The starting design is a nanobody that lies against a largely helical surface of an HD domain-containing protein from unclassified Caudoviricetes, using all three CDR loops and part of its framework. Every structure and binding outcome here comes from prediction, and none has been measured.

Target sequence: MIRDITKPYRNKKIGHYIRSGDISCCITGSNHNVVNHHLIGHGYSAIGTKVDDWAQMALTHDLHQELHGKGWKAFEDKYGRTQKSMVAETMGLLHAMDVIDLNIIDLEHGTPDWLVEEMEKLTHD

Starting nanobody: QWQLVESGGGLVQAGGSLRLSCTASGFAVSSNLMGWYRQTAGNEREWVAFIFPTGTLNYADSVKGRFTISRDNAKNTVYLQMNSLKPEDTAVYYCATLDVRRYGFTMYWGQGTPVTVSS

In silico complex, binder last:
């Protein structure tokens, strides 16, 4: 249940931790020159609200530049990975590392159904 | 019910190797984020390594190049191969997984397997 959808979730630790060298790129698996990328498209950063800080993923600097240069649709098609799946992977990892608590984030700000759906793919029965 | 059982811990000399095992029941290791953590007395548990269903691996800086996480889907088991062991690797090692559907975002833990690295 979303409790305060009008205030974006902000947590500077997420971006700093992704850049720390402990987080592997979602596509290459490299931990060299990994940067944070906020989700673009899919209804985000386009209309009315700033993108929440949980909506981030780990990419190498080169892939991050390619995404911005090529555009997100072409990027996702090329690598066969959606940004939503990469957000789920990165957020699941940060939760497991105790950098964030997704239960608290969901309680205080809400998480969209697609995030839960993508994260459920990390926990198949 | 989900269960994780660690094994393979013990006493080893510095520079030696051990392989830890974590056998899961109630879910498939191939379909879950699996991790290894360790804890020394008086300290909080710290993460060591993770393996995603996608195959993506993550290692703590302190173990990179020395430890390898892997899985055997047929045995429903995750491994931590620990090489070039140091006294500071002495800890109780725990296997863990994340469950999203059942309890929100819940971490499940094994009982732990102790590792002692003698100088």

Residues are numbered sequentially along each chain, not by an antibody scheme. CDR1 follows the target's tail from Leu122 onward, CDR2 covers the helix carrying target Glu89 and Leu93, and CDR3 reaches target His95, Asn103 and Met119.

## Step 1: N32T

Asn32 in CDR1 rests against target Thr123. What does N32T do there?

Predicted binding is unchanged, and the start remains the running best. Threonine keeps the contact, so either small polar side chain seems to serve.

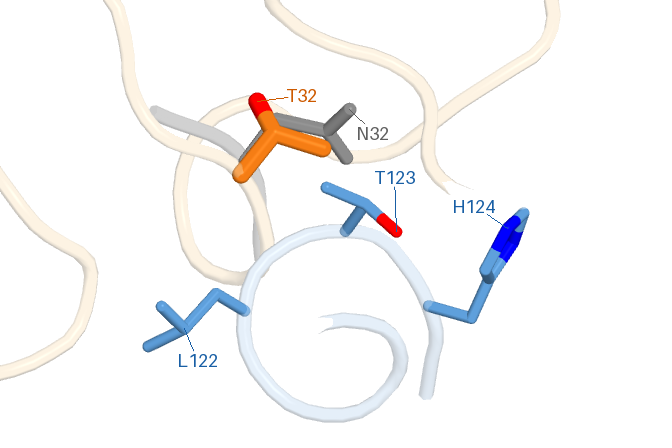
N32T beside target Leu122, Thr123 and His124, with the old side chain in gray, the new one in orange and target residues in blue. These views use one predicted model apiece and draw its polar contacts as dashes; some don't hold up in repeat predictions, and the text doesn't count them.

## Step 2: F50Q/Y103I

Phe50 in CDR2 covers target Leu93, Ala96 and Met97, while Tyr103 in CDR3 has no lasting partner. How does F50Q/Y103I fare?

It is far less likely to bind, by the model, and is dropped. No reliable pose emerges. Polar glutamine probably suits that hydrophobic patch poorly, though the two edits cannot be separated.

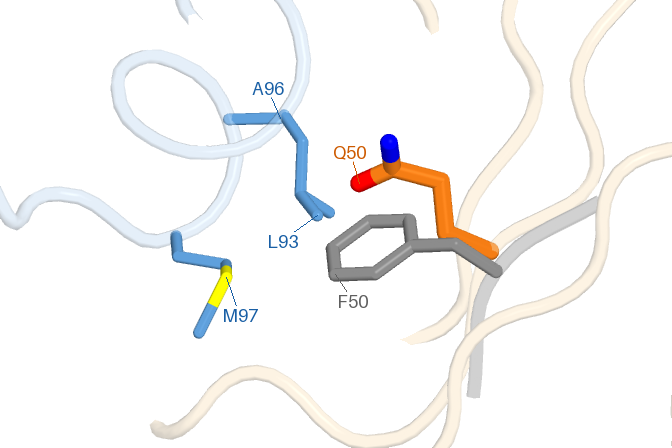
F50Q with target Leu93, Ala96 and Met97.

## Step 3: R101G/F105S

In CDR3, Arg101 forms a salt bridge with target Asp125, and Phe105 nestles among target His95, Leu102, Asn103 and Met119. What follows from R101G/F105S?

Predicted binding is reduced, so the start stays. Glycine loses the salt bridge, and serine loses target Leu102 and Met119. Either loss could matter, despite a new bridge from binder Arg102 to target Glu120.

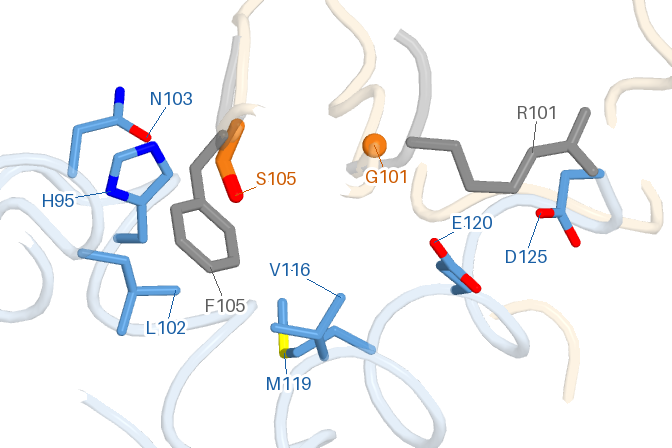
R101G/F105S among target His95, Leu102, Met119, Glu120 and Asp125.

## Step 4: G104E

Gly104 in CDR3 only grazes target Asn103. Does G104E make a difference?

It outperforms the start in silico and becomes the running best. Glutamate also just grazes that residue, so its own contacts do not explain the gain. Binder Asn32 and Leu98 add hydrogen bonds to target Thr123, and binder Tyr103 meets target Asp106, perhaps because replacing glycine steadies the loop.

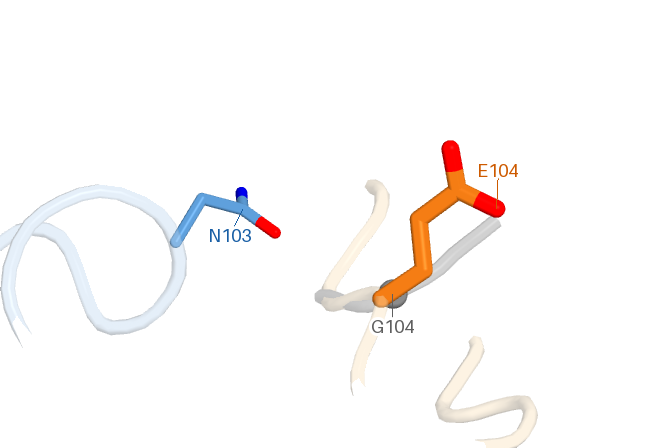
G104E next to target Asn103.

## Step 5: V100T/F105W

Val100 in CDR3 touches target Met119, Glu120 and Thr123, and binder Phe105 sits between target His95 and Met119. What about V100T/F105W?

Predicted binding holds level, and neither edit is kept. Threonine hydrogen-bonds to target Met119 and Thr123, and tryptophan extends to target Asp106. CDR1 loses hydrogen bonds to the tail, which may offset those gains.

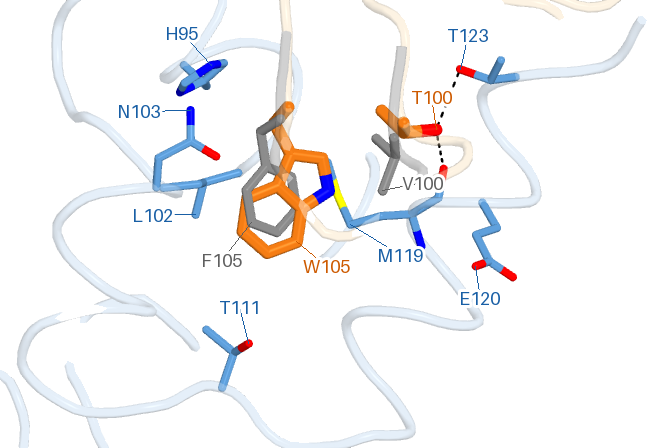
V100T/F105W among target His95, Leu102, Asn103, Met119 and Thr123.

## Step 6: S31N

Ser31 in CDR1 pairs backbone to backbone with target Thr123 and touches target Asp125. How is S31N received?

It is about as likely to bind, by the model, and is set aside. Asparagine leans on target His124 and the backbone bond disappears, suggesting that bond is dispensable.

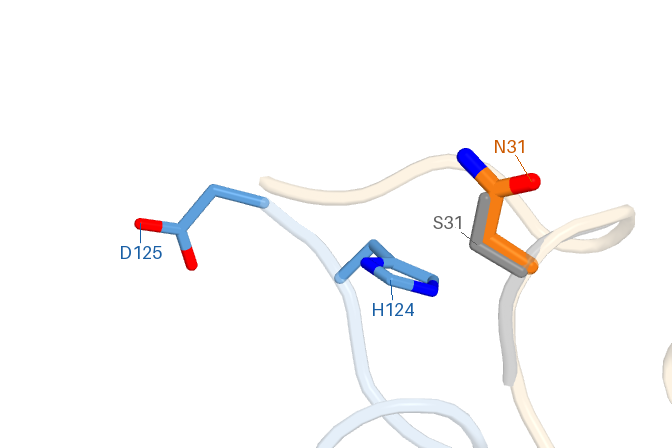
S31N near target His124 and Asp125.

## Step 7: R102W

Arg102 in CDR3 hydrogen-bonds through its backbone to target Glu120. What happens with R102W?

Predicted binding is about the same, so arginine stays. Tryptophan finds no steady partner, and its large ring apparently goes unused.

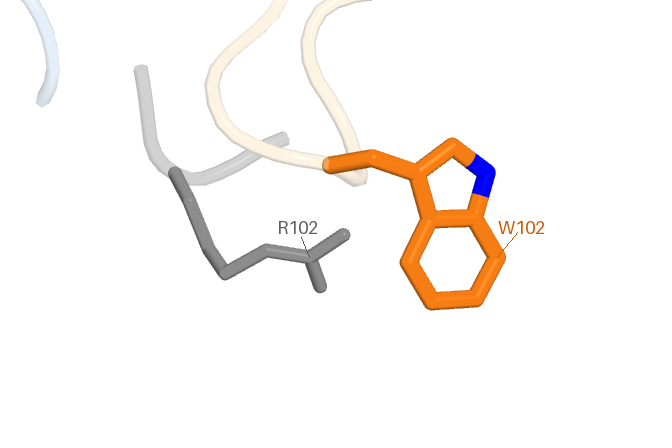
R102W, with the old binder overlaid on the new pose and no target residue near enough to draw.

## Step 8: S31G

What if S31G removes the binder side chain that touches target Asp125?

The variant ties in silico and is not kept. Glycine retains the backbone bond to target Thr123, so the serine side chain seems to add little.

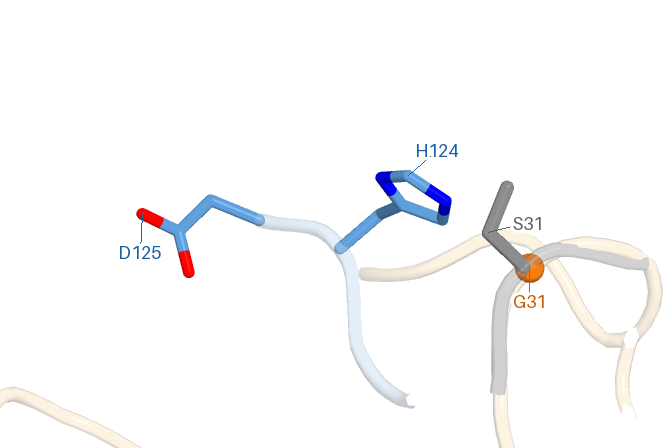
S31G near target His124 and Asp125.

## Step 9: L57G

Leu57 in CDR2 makes a backbone hydrogen bond to target Ser24. Does L57G matter?

It underperforms in silico, and leucine stays. The bond gives way to a glancing contact. Glycine has the same backbone groups, but its flexibility may leave them poorly positioned.

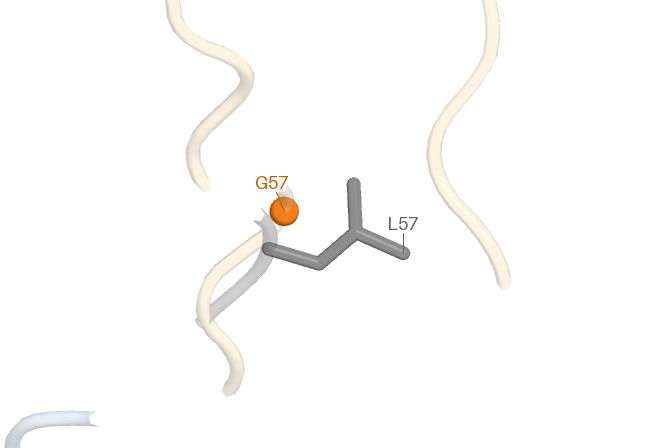
L57G, with no target residue close enough to show.

## Step 10: D99R/Y103R

In CDR3, Asp99 hydrogen-bonds to target His124, while Tyr103 now contacts target Asp106, Asp113 and Val116. What does D99R/Y103R bring?

Predicted binding is improved, and both edits join G104E in the running best. Binder Arg99 forms a salt bridge with target Asp125. Binder Arg103 bridges target Asp106 and Asp113, hydrogen-bonds to target Thr111 and lies against target Val116. Positive charge meeting an acidic surface is the likely reason, though neither edit can be credited alone.

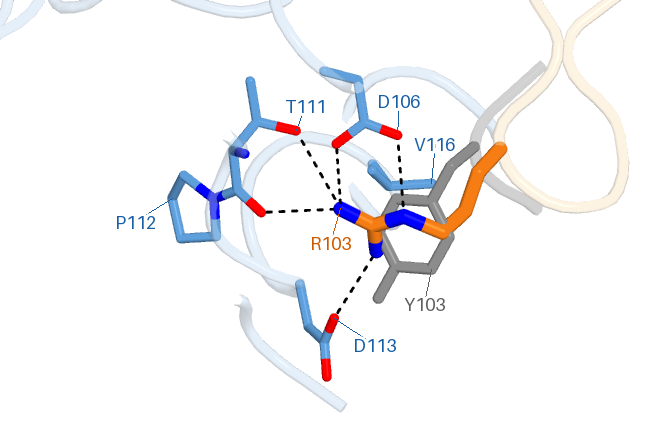
Y103R among target Asp106, Thr111, Asp113 and Val116.

## Step 11: L33F/E104G

Leu33 in CDR1 shares a backbone hydrogen bond with target Leu122, and binder Glu104 skims target Asn103. Where does L33F/E104G lead?

The pair is less likely to bind, by the model, and is dropped. Phenylalanine keeps the bond and reaches target Ala96, but binder Leu98 loses its bond to target Thr123. Undoing G104E plausibly accounts for the decline, although the ring may contribute.

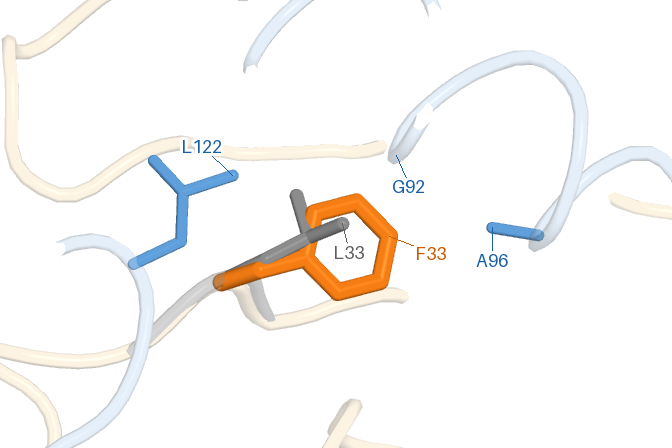
L33F with target Gly92, Ala96 and Leu122.

## Step 12: P53F/F105E

Pro53 in CDR2 touches target Leu122, and binder Phe105 occupies the site lined by target Leu102 and Met119. How does P53F/F105E compare?

Predicted binding is reduced, and the running best stands. Both new residues keep most of the old contacts, but binder Asn32, Leu33 and Thr54 lose hydrogen bonds. Placing a charge among hydrophobic groups may be costly, as may replacing a loop-shaping proline.

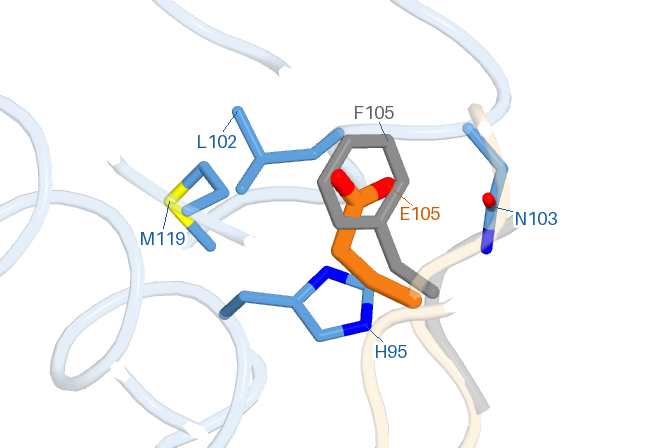
F105E among target His95, Leu102, Asn103 and Met119.

## Step 13: F52Q

Phe52 in CDR2 lies across target Glu89, Leu93 and Leu122. What is the effect of F52Q?

The design is more likely to bind, by the model, and becomes the running best. Glutamine hydrogen-bonds to the backbone of target Glu89, and binder Leu33 now meets target Leu93, although some bonds to the tail are lost. A polar group may suit this charged edge of the hydrophobic patch better than a ring.

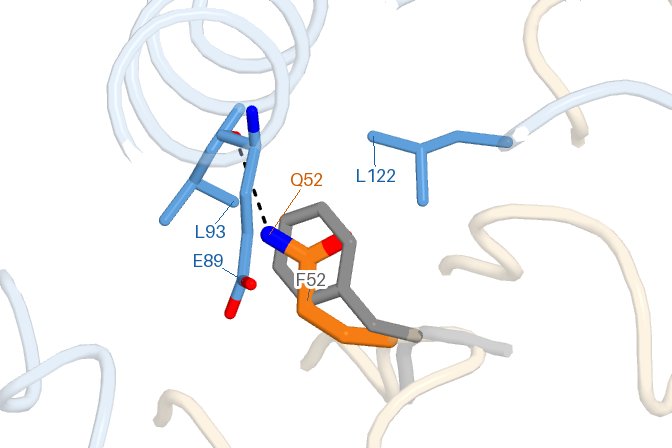
F52Q beside target Glu89, Leu93 and Leu122.

## Step 14: F27T

Phe27 in CDR1 brushes target His124 and Asp125. Does F27T shift anything?

Predicted binding is unchanged, and phenylalanine stays. Threonine hydrogen-bonds to the backbone of target His124, a bond perhaps too exposed to add much.

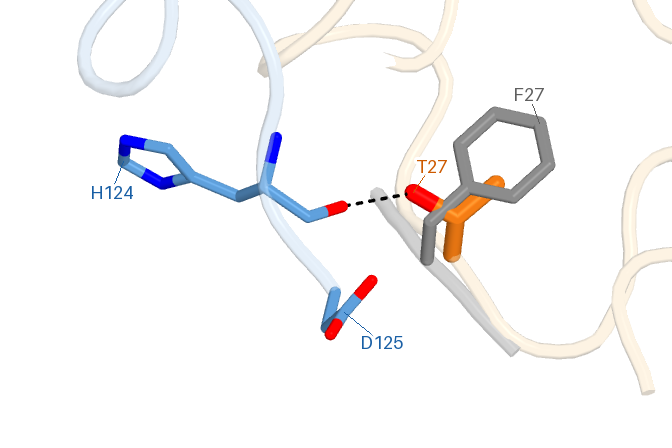
F27T near target His124 and Asp125.

## Step 15: S31V

Binder Ser31 now rests on target His124. How does S31V do?

It matches the running best in silico and is not carried forward. Valine makes the same contact, again suggesting an undemanding position.

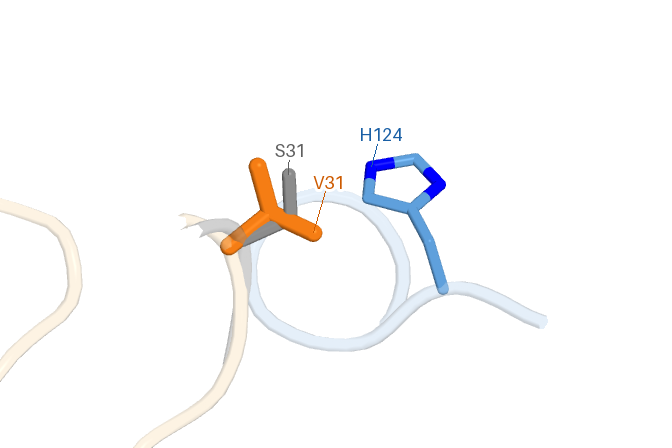
S31V next to target His124.

## Step 16: N32Q

Binder Asn32 touches target Thr123 and bonds to the backbone of target His124. What comes of lengthening it with N32Q?

Predicted binding stays level, so asparagine remains. Glutamine bonds to the backbone of target Leu122 instead, apparently an even trade.

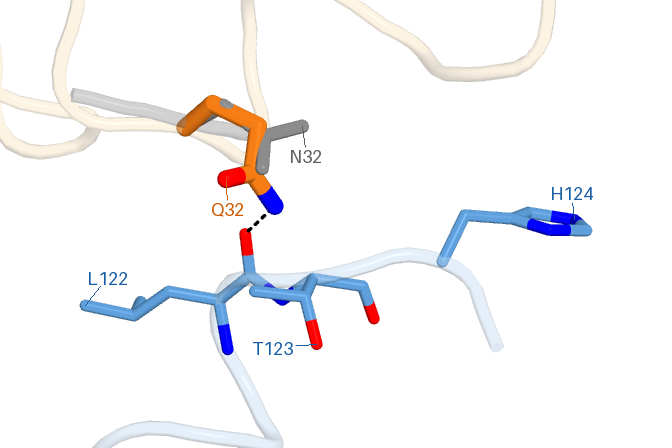
N32Q beside target Leu122, Thr123 and His124.

## Step 17: T54R

Thr54 in CDR2 hydrogen-bonds to target Glu89. What does T54R change?

The variant is about as likely to bind, by the model, and is set aside. Arginine forms no salt bridge with that glutamate and settles beside the like-charged target Arg81. A new bond from binder Asn58 to target Ser24 may compensate.

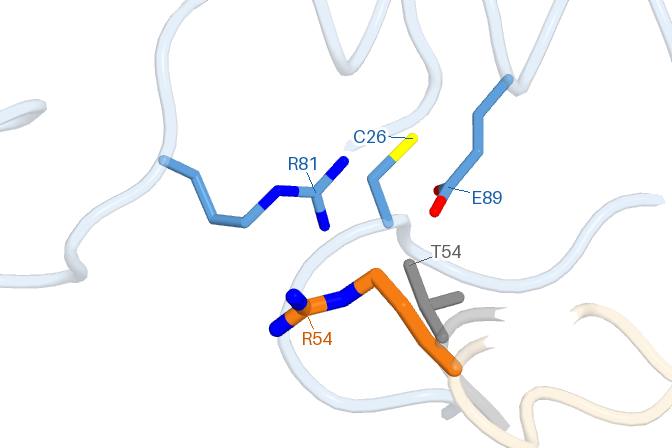
T54R with target Cys26, Arg81 and Glu89.

## Step 18: F105H

Binder Phe105 still contacts target His95, Leu102, Asn103 and Met119. What does F105H do on its own?

Predicted binding is unchanged, and phenylalanine is retained. Histidine keeps the backbone bonds to target His95 and Asn103 and most of the packing, suggesting that another flat ring can fill the site.

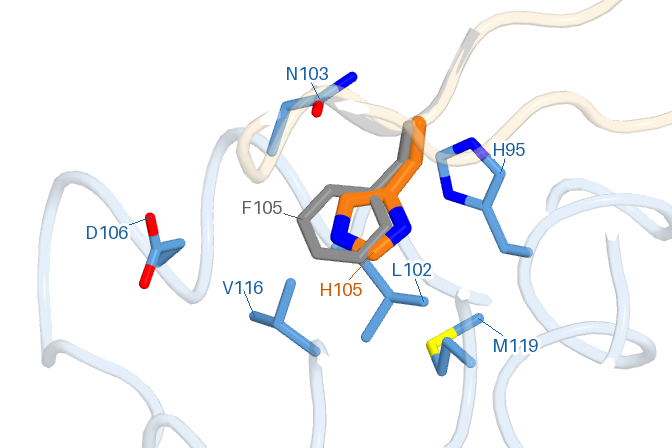
F105H among target His95, Leu102, Asn103 and Met119.

## What the predictions favor

The best design of the series carries F52Q/D99R/Y103R/G104E. It far outperforms the start in silico, and its interface is predicted with confidence.

Final nanobody: QWQLVESGGGLVQAGGSLRLSCTASGFAVSSNLMGWYRQTAGNEREWVAFIQPTGTLNYADSVKGRFTISRDNAKNTVYLQMNSLKPEDTAVYYCATLRVRRREFTMYWGQGTPVTVSS

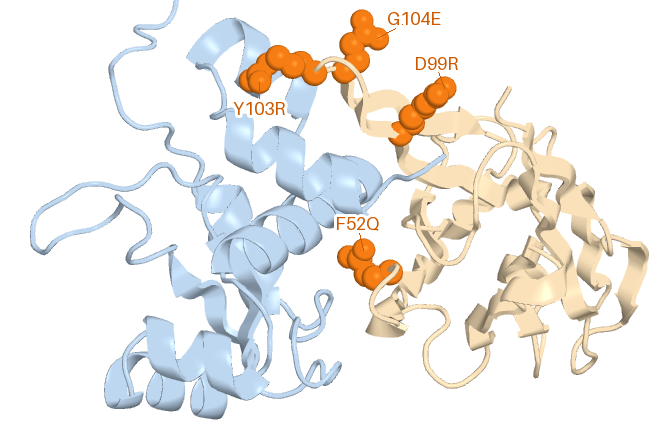
The final complex, with the target in pale blue, the binder in pale orange and side chains that differ from the start as orange spheres.

The predictions favor a hydrophobic center with polar and charged partners around it. Binder Trp47 and Phe50 cover the patch formed by target Leu93, Ala96 and Met97, while glutamine at binder position 52 suits its edge. CDR3 does best with arginines at 99 and 103, tested together, facing target Asp125, Asp106 and Asp113. It also favors glutamate over glycine at 104, and keeps its predicted binding with an aromatic ring at 105. Binder positions 27, 31, 32, 54 and 102 tolerate the edits tried without gaining from them.

The predictions argue against glycine at binder positions 57 and 104. Less certainly, because each came with a second edit, they also argue against glutamine at 50 and against a small or acidic side chain at 105, where this target appears to want a ring.